The binder covers a patch of the target where short strands, with exposed aromatic and aliphatic side chains, lie beside loops carrying acidic residues. The target is a 2'-5' RNA ligase from Brachybacterium sp. UMB0905, and the binder is a nanobody. Nothing here is measured: all structures and effects on binding are model predictions.

Target: MMESGDQLTETVLLLAVPAAEPVVRQHRRELDRSAADGIPAHLTVVYPFKPLEEISEADHERLARIGREHVCLHVEGIRTAWFGDQVLFVEVKAPEEVHALTLDVASAFPEHPPYSGDVPLAQIVPHLTVGAGAPVAALRTAARAVDGALPFSQEVRAMELWAGPPVEGRAQPARWSRVRSYALGS

Starting binder: QVQLQESGGGTVQPGGSLKLSCSAAPETIVGFFLIGWFRQAPGQEREFVAGILTIGLYTYYADSVKGRFTISRDNAMNAVYLQMNSVKAEDTAVYYCAASRENRVLTTPEDYDYWGQGTQVTVSS

Co-folded model of the target and the binder:
């Protein structure tokens, strides 16, 4: 029987969006687990990705090549939106370019599909989460504040690899950190 | 056409455990936006128990079952599960699996398009 201490370090490939921080940071701190883990405002490329301990230098080089094959992304946060009434996010203009990056990474690493394969690749919607798992009234209050501060605009120049303790089964936040950055092409 | 089939119901003592399963076979469970478990006791309306909002891997639970029940899915087995631990008499009900392919409200039965026939869970001392 494997002990719980044998869990590998989880990773995510993401696009950091610093221009979103003045709009969403205070809300994310209260409403979004990933902010408590130290992850900045972002768009997810692939989560979960390959466990950190299993990422080879060849894997890093493959990710770097993928990054160079994509141009820098212009991302505009335009309005709040919802998955169900449970997840508040900022809808972005330019989802096609973000989606294309997700598809290339998923093709290169088919054993680590986005969301463990629970969502067909064609149905993945790029989004910038503000809150999830909080009371709906708190999320609705945040939505009004965020809508009043939109839009924001960001030129994204890199895809980032972040790593930390597994999220599932944890009661307490635990620090995630950036491990690697892969430049996008010009 | 999607048909959901529950299994695993039965009689269990208070404090015991039971695992319910839901199959969409021959259809896949991949591509559903909402997956949920609901329950209905005689003379009552269906109430939300647990659900998955599939984008982002989010799970939600009714307050009455938090910490006792766990919803999960296994795409390889084409199944959704409800693990029921520390069961109480008030958990006695018919349990239904439900799903929708659309972005709708997770906790509202009317927002689900596909339903199973139900499986009885009876908690008796």
């Amino acid at each position: 029987m494997m002990e719980s201490g044998d869990q590998l370090t989880e990773t995510v490939l993401l696009l950091a969006v610093p221009a979103a921080e003045p709009v969403v940071r205070q809300h994310r701190r209260e409403l979004d687990r990933s902010a408590a883990d130290g992850i900045p405002a972002h768009l997810t490329v692939v989560y979960p990705f390959k466990p950190l301990e299993e990422i080879s230098e060849a894997d890093h080089e493959r990710l770097a090549r993928i990054g160079r094959e994509h141009v820098c992304l212009h991302v505009e946060g335009i309005r709040t939106a919802w998955f169900g009434d449970q997840v508040l996010f900022v809808e972005v203009k330019a989802p096609e370019e973000v989606h294309a990056l997700t598809l290339d990474v998923a093709s290169a690493f088919p054993e680590h599909p986005p969301y463990s394969g629970d969502v067909p690749l064609a149905q993945i919607v790029p989004h910038l989460t503000v809150g999830a798992g909080a009371p709906v009234a708190a999320l609705r209050t945040a939505a009004r504040a965020v809508d009043g501060a939109l839009p924001f605009s960001q030129e994204v120049r890199a895809m980032e690899l972040w790593a930390g303790p597994p999220v599932e089964g944890r009661a307490q936040p635990a620090r995630w950190s950036r491990v690697r950055s892969y430049a996008l092409g010009s | 056409q999607v048909q959901l089939q529950e299994s695993g119901g039965g009689t269990v003592q208070p404090g015991g455990s039971l695992k319910l399963s839901c199959s969409a076979a021959p259809e896949t469970i991949v591509g559903f936006f909402l997956i949920g478990w609901f329950r209905q006791a005689p003379g009552q309306e269906r109430e939300f128990v647990a659900g998955i909002l599939t984008i982002g891997l989010y799970t939600y639970y009714a307050d009455s079952v938090k910490g006792r029940f766990t919803i999960s899915r296994d795409n390889a087995m084409n199944a959704v599960y409800l693990q029921m631990n520390s069961v109480k008499a008030e958990d006695t009900a018919v349990y239904y699996c439900a799903a929708s392919r659309e972005n709708r409200v997770l906790t509202t039965p009317e927002d689900y398009d596909y339903w199973g026939q139900g499986t009885q869970v009876t908690v008796s001392s």

Numbering is sequential along each chain, rather than by an antibody scheme. Edited residues belong to the binder, and the residues they touch belong to the target. Each mutant is built from and compared with the reference, the best design so far.

## Mutant 1

Problem: Gly56 in CDR2 grazes Tyr115. In CDR3, Asn103 hydrogen-bonds to the backbone of Trp82 and Gly84 and rests on Phe83, while Val105 touches Asp85. With Gly56Ile + Asn103Trp + Val105Ser, is the modelled complex more or less stable?

Solution: Less stable. Ile56 reaches Val87 and His127, and Ser105 hydrogen-bonds to Asp85. Trp103 keeps Phe83 but loses the backbone bonds, and binder Phe33 comes off Phe83. Those losses may outweigh the gains.

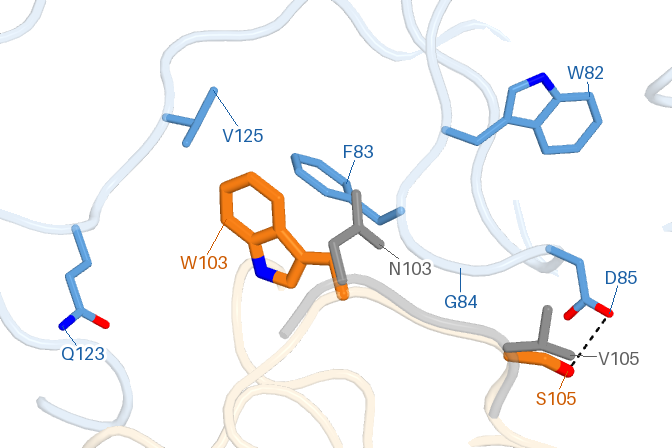
Asn103Trp + Val105Ser near target Trp82 to Asp85, with old side chains gray, new ones orange and target residues blue. In every panel, a dashed line is a polar contact in that particular model; the description keeps to bonds found in a majority of the models.

## Mutant 2

Problem: Thr54 skims Val119, Leu57 lies against Tyr115 and Asp118, and Val105 touches Asp85. Determine whether predicted binding rises after Thr54Arg + Leu57Gly + Val105Thr.

Solution: No, it falls. Arg54 meets Val119 and hydrogen-bonds to Gln123, and Thr105 stays against Asp85. Gly57 has no lasting contact and may make CDR2 too flexible.

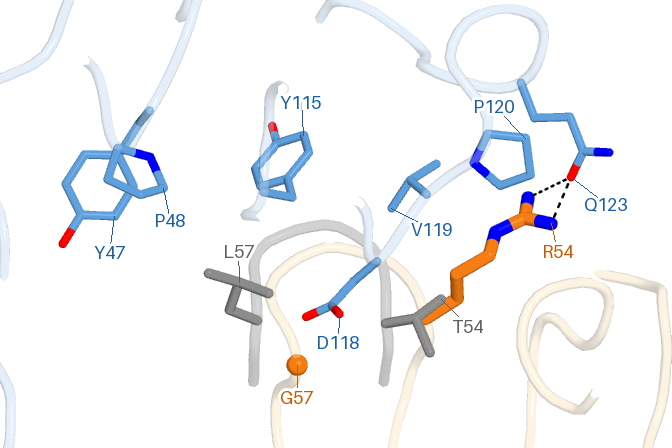
Thr54Arg + Leu57Gly near target Tyr115, Asp118, Val119 and Gln123.

## Mutant 3

Problem: Val30 in CDR1 rests on Pro120, Asn103 holds the Trp82 and Gly84 backbone, and Leu106 brushes Gln86. Is Val30Asn + Asn103Ser + Leu106Met predicted to be the better binder?

Solution: No, predicted far worse. The mutant cannot be placed reliably, so its contacts are unknown. Serine may be too short to replace the bonds of Asn103.

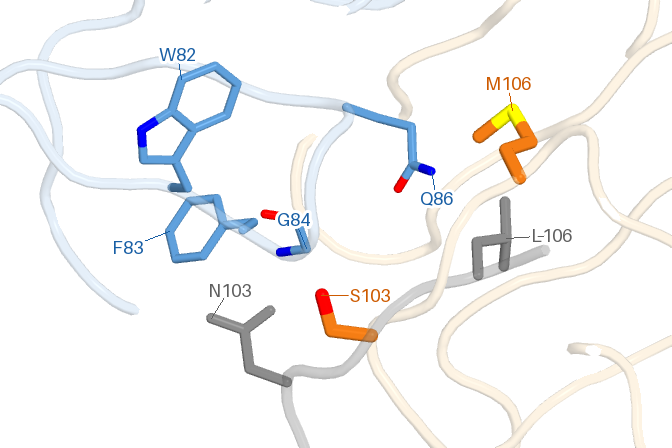
Asn103Ser + Leu106Met with target Trp82, Phe83, Gly84 and Gln86.

## Mutant 4

Problem: Gly31 lightly touches Asp118, Pro120 and Gln123, and Leu57 lies against Tyr115 and Asp118. Say whether Gly31Glu + Leu57Asn raises predicted binding.

Solution: It doesn't; it lowers it. Asn57 hydrogen-bonds to Asp118, but Glu31 finds no steady partner, and the salt bridge from binder Arg73 to Asp118 disappears. An extra carboxylate may be unwelcome near this acidic loop.

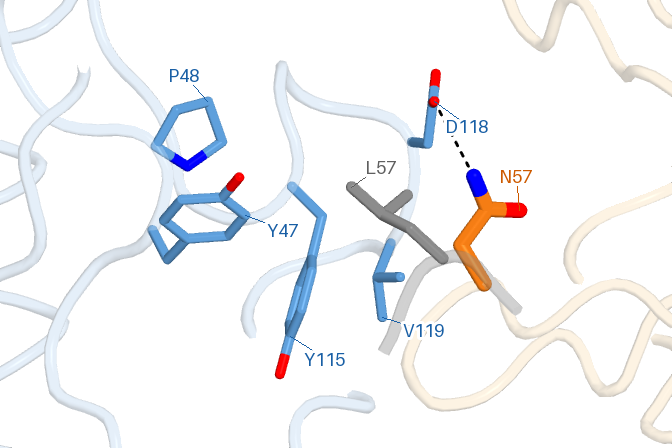
Leu57Asn near target Tyr115, Asp118 and Val119.

## Mutant 5

Problem: Gly31 and Leu57 again flank target Asp118. Would Gly31Arg + Leu57Ser make the modelled complex more or less stable?

Solution: Less stable. Ser57 hydrogen-bonds to Asp118, while Arg31 settles on nothing. Since either charge at position 31 accompanies a decline, the site may simply suit glycine, although position 57 changes both times.

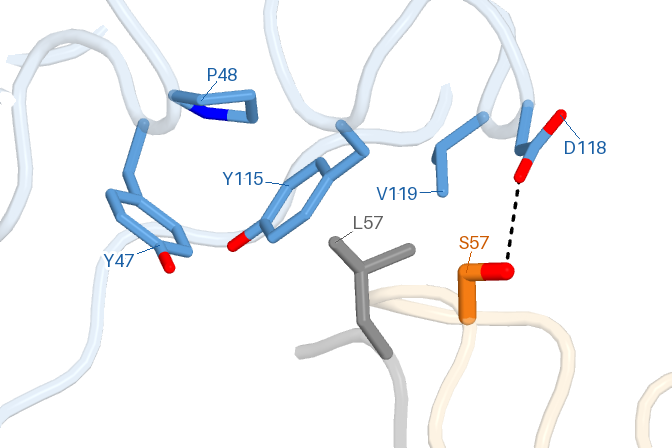
Leu57Ser near target Tyr115, Asp118 and Val119.

## Mutant 6

Problem: In CDR2, Leu53 sits on Phe83 and Gln86, and Tyr58 covers Val87 and Ala132. Determine whether computed binding rises after Leu53Lys + Tyr58Asn.

Solution: No, it falls sharply, and no dependable binding arrangement emerges. Charged and small polar side chains are probably poor cover for this largely nonpolar surface.

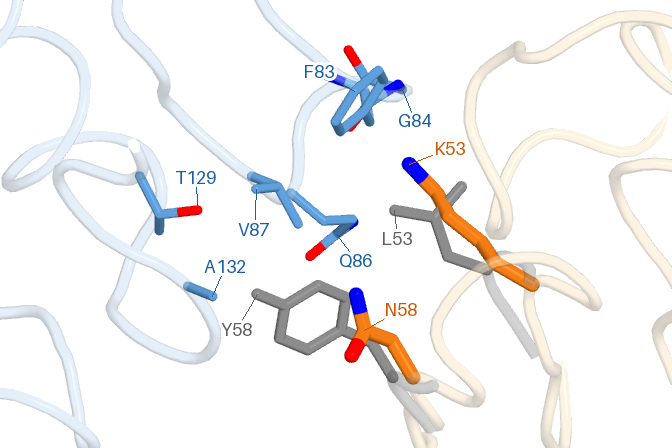
Leu53Lys + Tyr58Asn, laid onto the reference pose, near target Phe83, Gln86, Val87 and Ala132.

## Mutant 7

Problem: Gly56 grazes Tyr115, and Tyr58 covers Val87 and Ala132. Is Gly56Ile + Tyr58Phe predicted to be the better binder?

Solution: Yes, predicted far better, and it becomes the reference. Ile56 packs against Phe83 and Val87, while Phe58 extends the ring's contacts to Gln86 and Gly133. Fuller nonpolar burial apparently outweighs losing the salt bridge from binder Arg73. Gly56Ile also appears in mutant 1, so its partner edits matter.

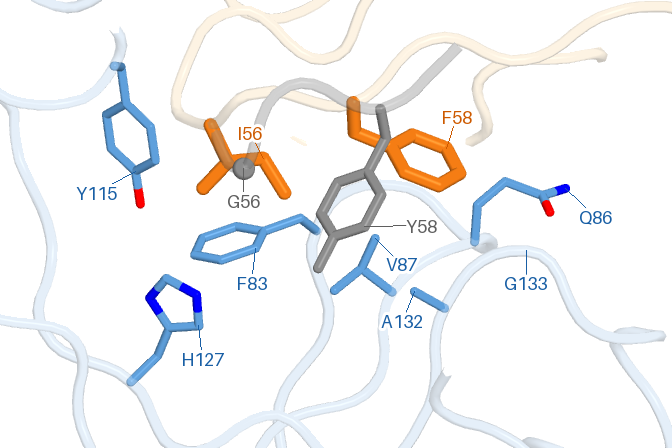
Gly56Ile + Tyr58Phe near target Phe83, Gln86, Val87, Ala132 and Gly133.

## Mutant 8

Problem: Val30 rests on Pro120, and Arg104 skims Gly84 and Asp85. Say whether Val30Ser + Arg104Gly raises predicted binding.

Solution: It doesn't; it lowers it greatly. Ser30 only brushes Asp118 and Pro120, and Gly104 gains a backbone hydrogen bond to Gly84. These contacts hardly explain so large a drop. Glycine may loosen CDR3, and it removes a positive charge near Asp85.

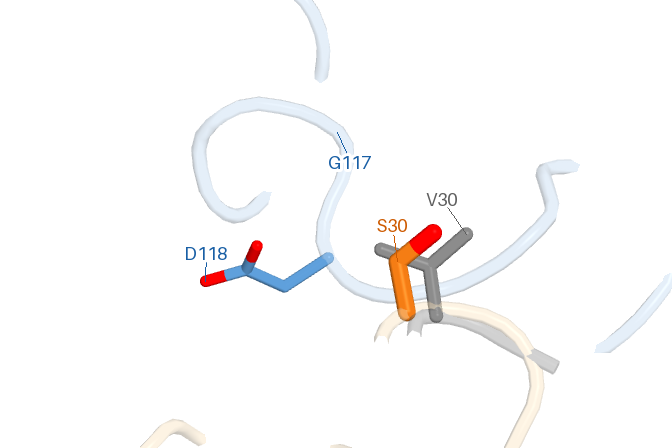
Val30Ser near target Gly117 and Asp118, with the old binder laid onto the new pose.

## Mutant 9

Problem: Ile55 contacts Phe83, Gln123 and Val125, and Val105 touches Asp85. With Ile55Val + Val105Ser, is the modelled complex more or less stable?

Solution: More stable, so both edits carry forward. Val55 keeps only Phe83, and Ser105 hydrogen-bonds to Asp85. A hydroxyl plausibly suits that carboxylate better than a methyl group does, though neither edit is tested alone.

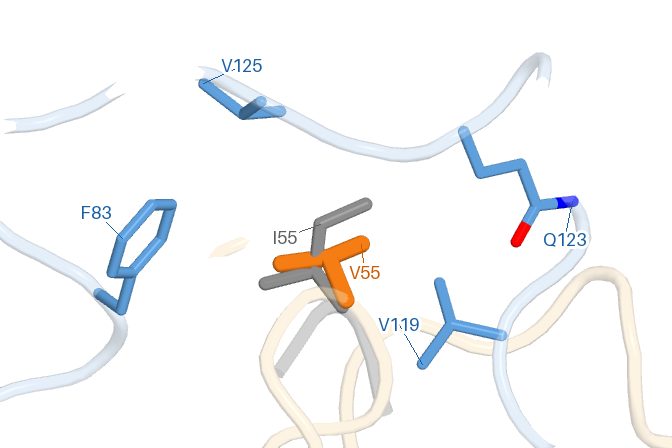
Ile55Val with target Phe83, Val119, Gln123 and Val125.

## Mutant 10

Problem: Phe33 in CDR1 packs against Phe83, and Phe58 spans Gln86, Val87, Ala132 and Gly133. Determine whether predicted binding rises after Phe33Asp + Phe58Gly.

Solution: No, it falls steeply. Neither new residue stays in contact with the target. Removing both rings probably uncovers much of the nonpolar patch.

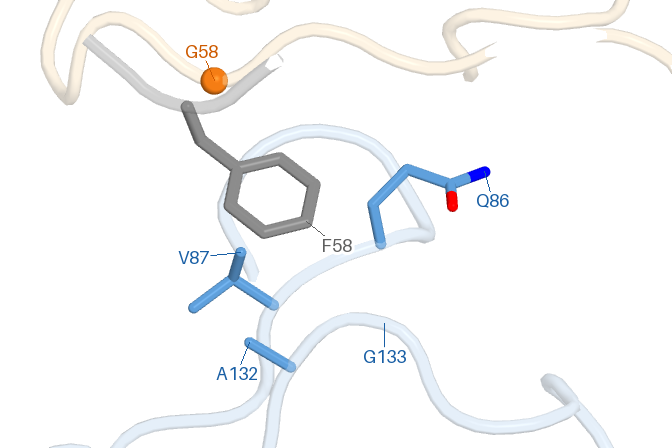
Phe58Gly with target Gln86, Val87, Ala132 and Gly133.

## Mutant 11

Problem: Phe33 and Leu53 both lean on Phe83. Is Phe33Leu + Leu53Phe predicted to be the better binder?

Solution: No, predicted worse. Phe53 touches Phe83 and Gly84, but Leu33 loses its hold. A ring at position 53 apparently cannot stand in for one at 33.

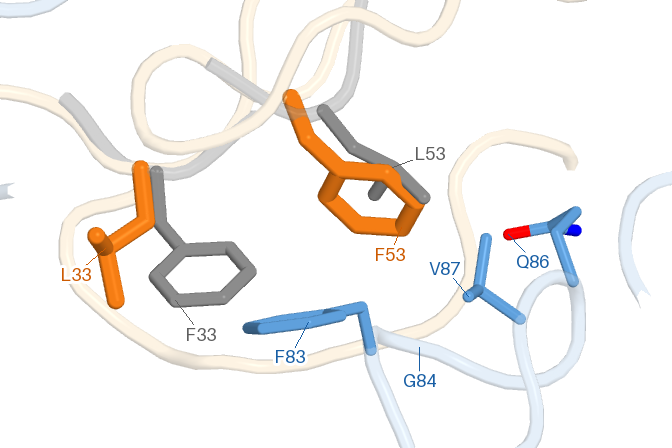
Phe33Leu + Leu53Phe near target Phe83, Gly84, Gln86 and Val87.

## Mutant 12

Problem: Phe33 and Val55 each contact Phe83. Say whether Phe33Gly + Val55Ile raises computed binding.

Solution: It doesn't; it lowers it by a wide margin. Ile55 regains Val125, but Gly33 makes no stable contact. Earlier references tolerate Ile55, so the missing ring is the likelier cause.

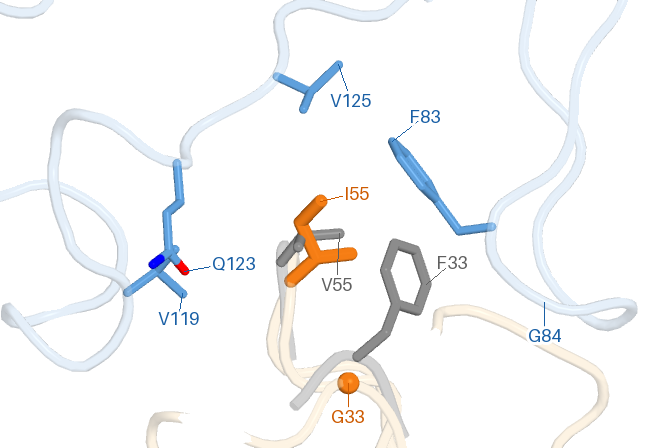
Phe33Gly + Val55Ile near target Phe83 and Val125.

## Mutant 13

Problem: Ile56 bridges Phe83 and Val87, and Phe58 spans Gln86, Val87, Ala132 and Gly133. Would Ile56Val + Phe58His make the modelled complex more or less stable?

Solution: Less stable. Val56 retains only Phe83, and His58 only Val87. A shorter chain and a smaller, more polar ring seem to cover this surface less well.

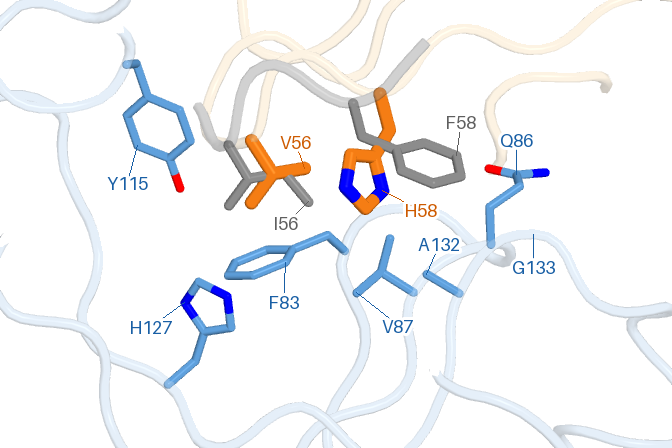
Ile56Val + Phe58His near target Phe83, Gln86, Val87, Ala132 and Gly133.

## Mutant 14

Problem: Leu53 leans on Phe83, and Ser105 hydrogen-bonds to Asp85. Determine whether predicted binding rises after Leu53Tyr + Ser105Ala.

Solution: No, it falls. Tyr53 touches Phe83, Gly84, Gln86 and Val87 and hydrogen-bonds to Asp85, which Ala105 merely rests against. The wider contacts do not explain the decline. The ring may crowd the site, or the serine bond may be missed.

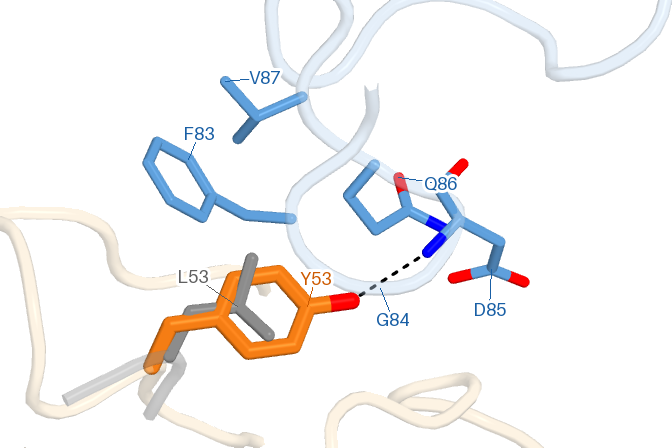
Leu53Tyr beside target Phe83 to Val87.

## Mutant 15

Problem: Val30 rests on Pro120, with a backbone hydrogen bond to Gln123. Thr54 skims Val119, and Leu57 lies against Tyr115 and Asp118. Is Val30Ser + Thr54Leu + Leu57Ser predicted to be the better binder?

Solution: Yes, predicted better, and it becomes the reference. Ser30 keeps the backbone bond, Leu54 and Ser57 only graze the target, and binder Ile56 now reaches Tyr115. That contact may help, but the cause is unclear. Both serines appear in earlier losing mutants, which shifts suspicion toward Gly31Arg and Arg104Gly.

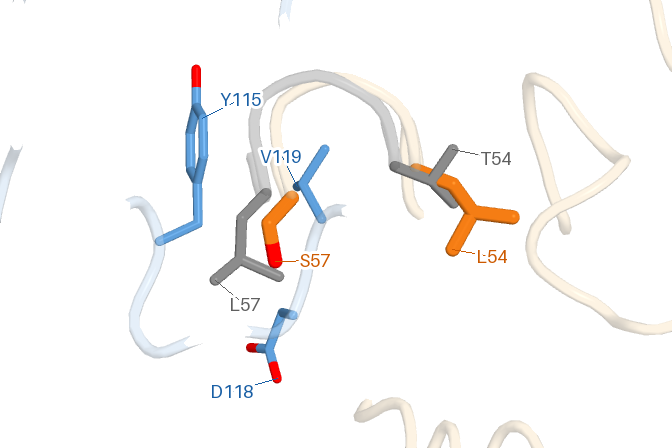
Thr54Leu + Leu57Ser with target Tyr115, Asp118 and Val119.

## What the target wants

Mutant 15 is the best design overall, predicted to be far better than the start and with a confidently modelled interface. It carries Val30Ser + Thr54Leu + Ile55Val + Gly56Ile + Leu57Ser + Tyr58Phe + Val105Ser.

Final binder: QVQLQESGGGTVQPGGSLKLSCSAAPETISGFFLIGWFRQAPGQEREFVAGILLVISFTYYADSVKGRFTISRDNAMNAVYLQMNSVKAEDTAVYYCAASRENRSLTTPEDYDYWGQGTQVTVSS

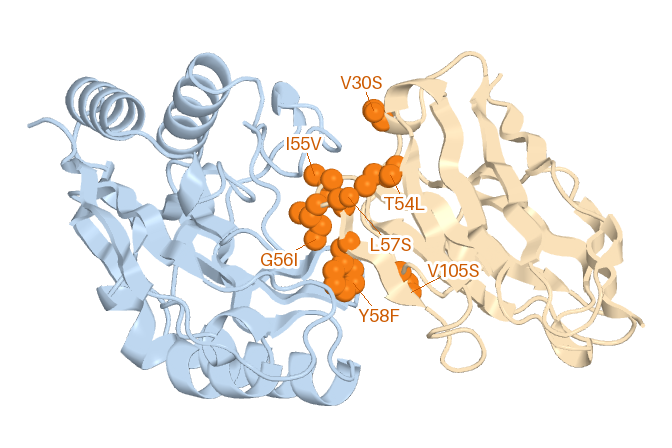
The final complex, with the target pale blue, the binder pale orange and side chains that differ from the start as orange spheres.

The predictions favor nonpolar cover over target Phe83, Val87 and Ala132: phenylalanine at binder positions 33 and 58, with aliphatic Leu53, Val55 and Ile56. Beside that core, they favor binder Asn103 bonding to the target's Trp82 and Gly84 backbone, and Ser105 offering a hydroxyl to target Asp85. Binder positions 30 and 57, near the target's Asp118 loop, can be small and polar.

In the binder, the predictions argue against shrinking the rings at 33 or 58, placing a ring or charge at 53, charging position 31, replacing Asn103, and putting glycine at 57 or 104. Because every mutant combines edits, each of these preferences remains an inference.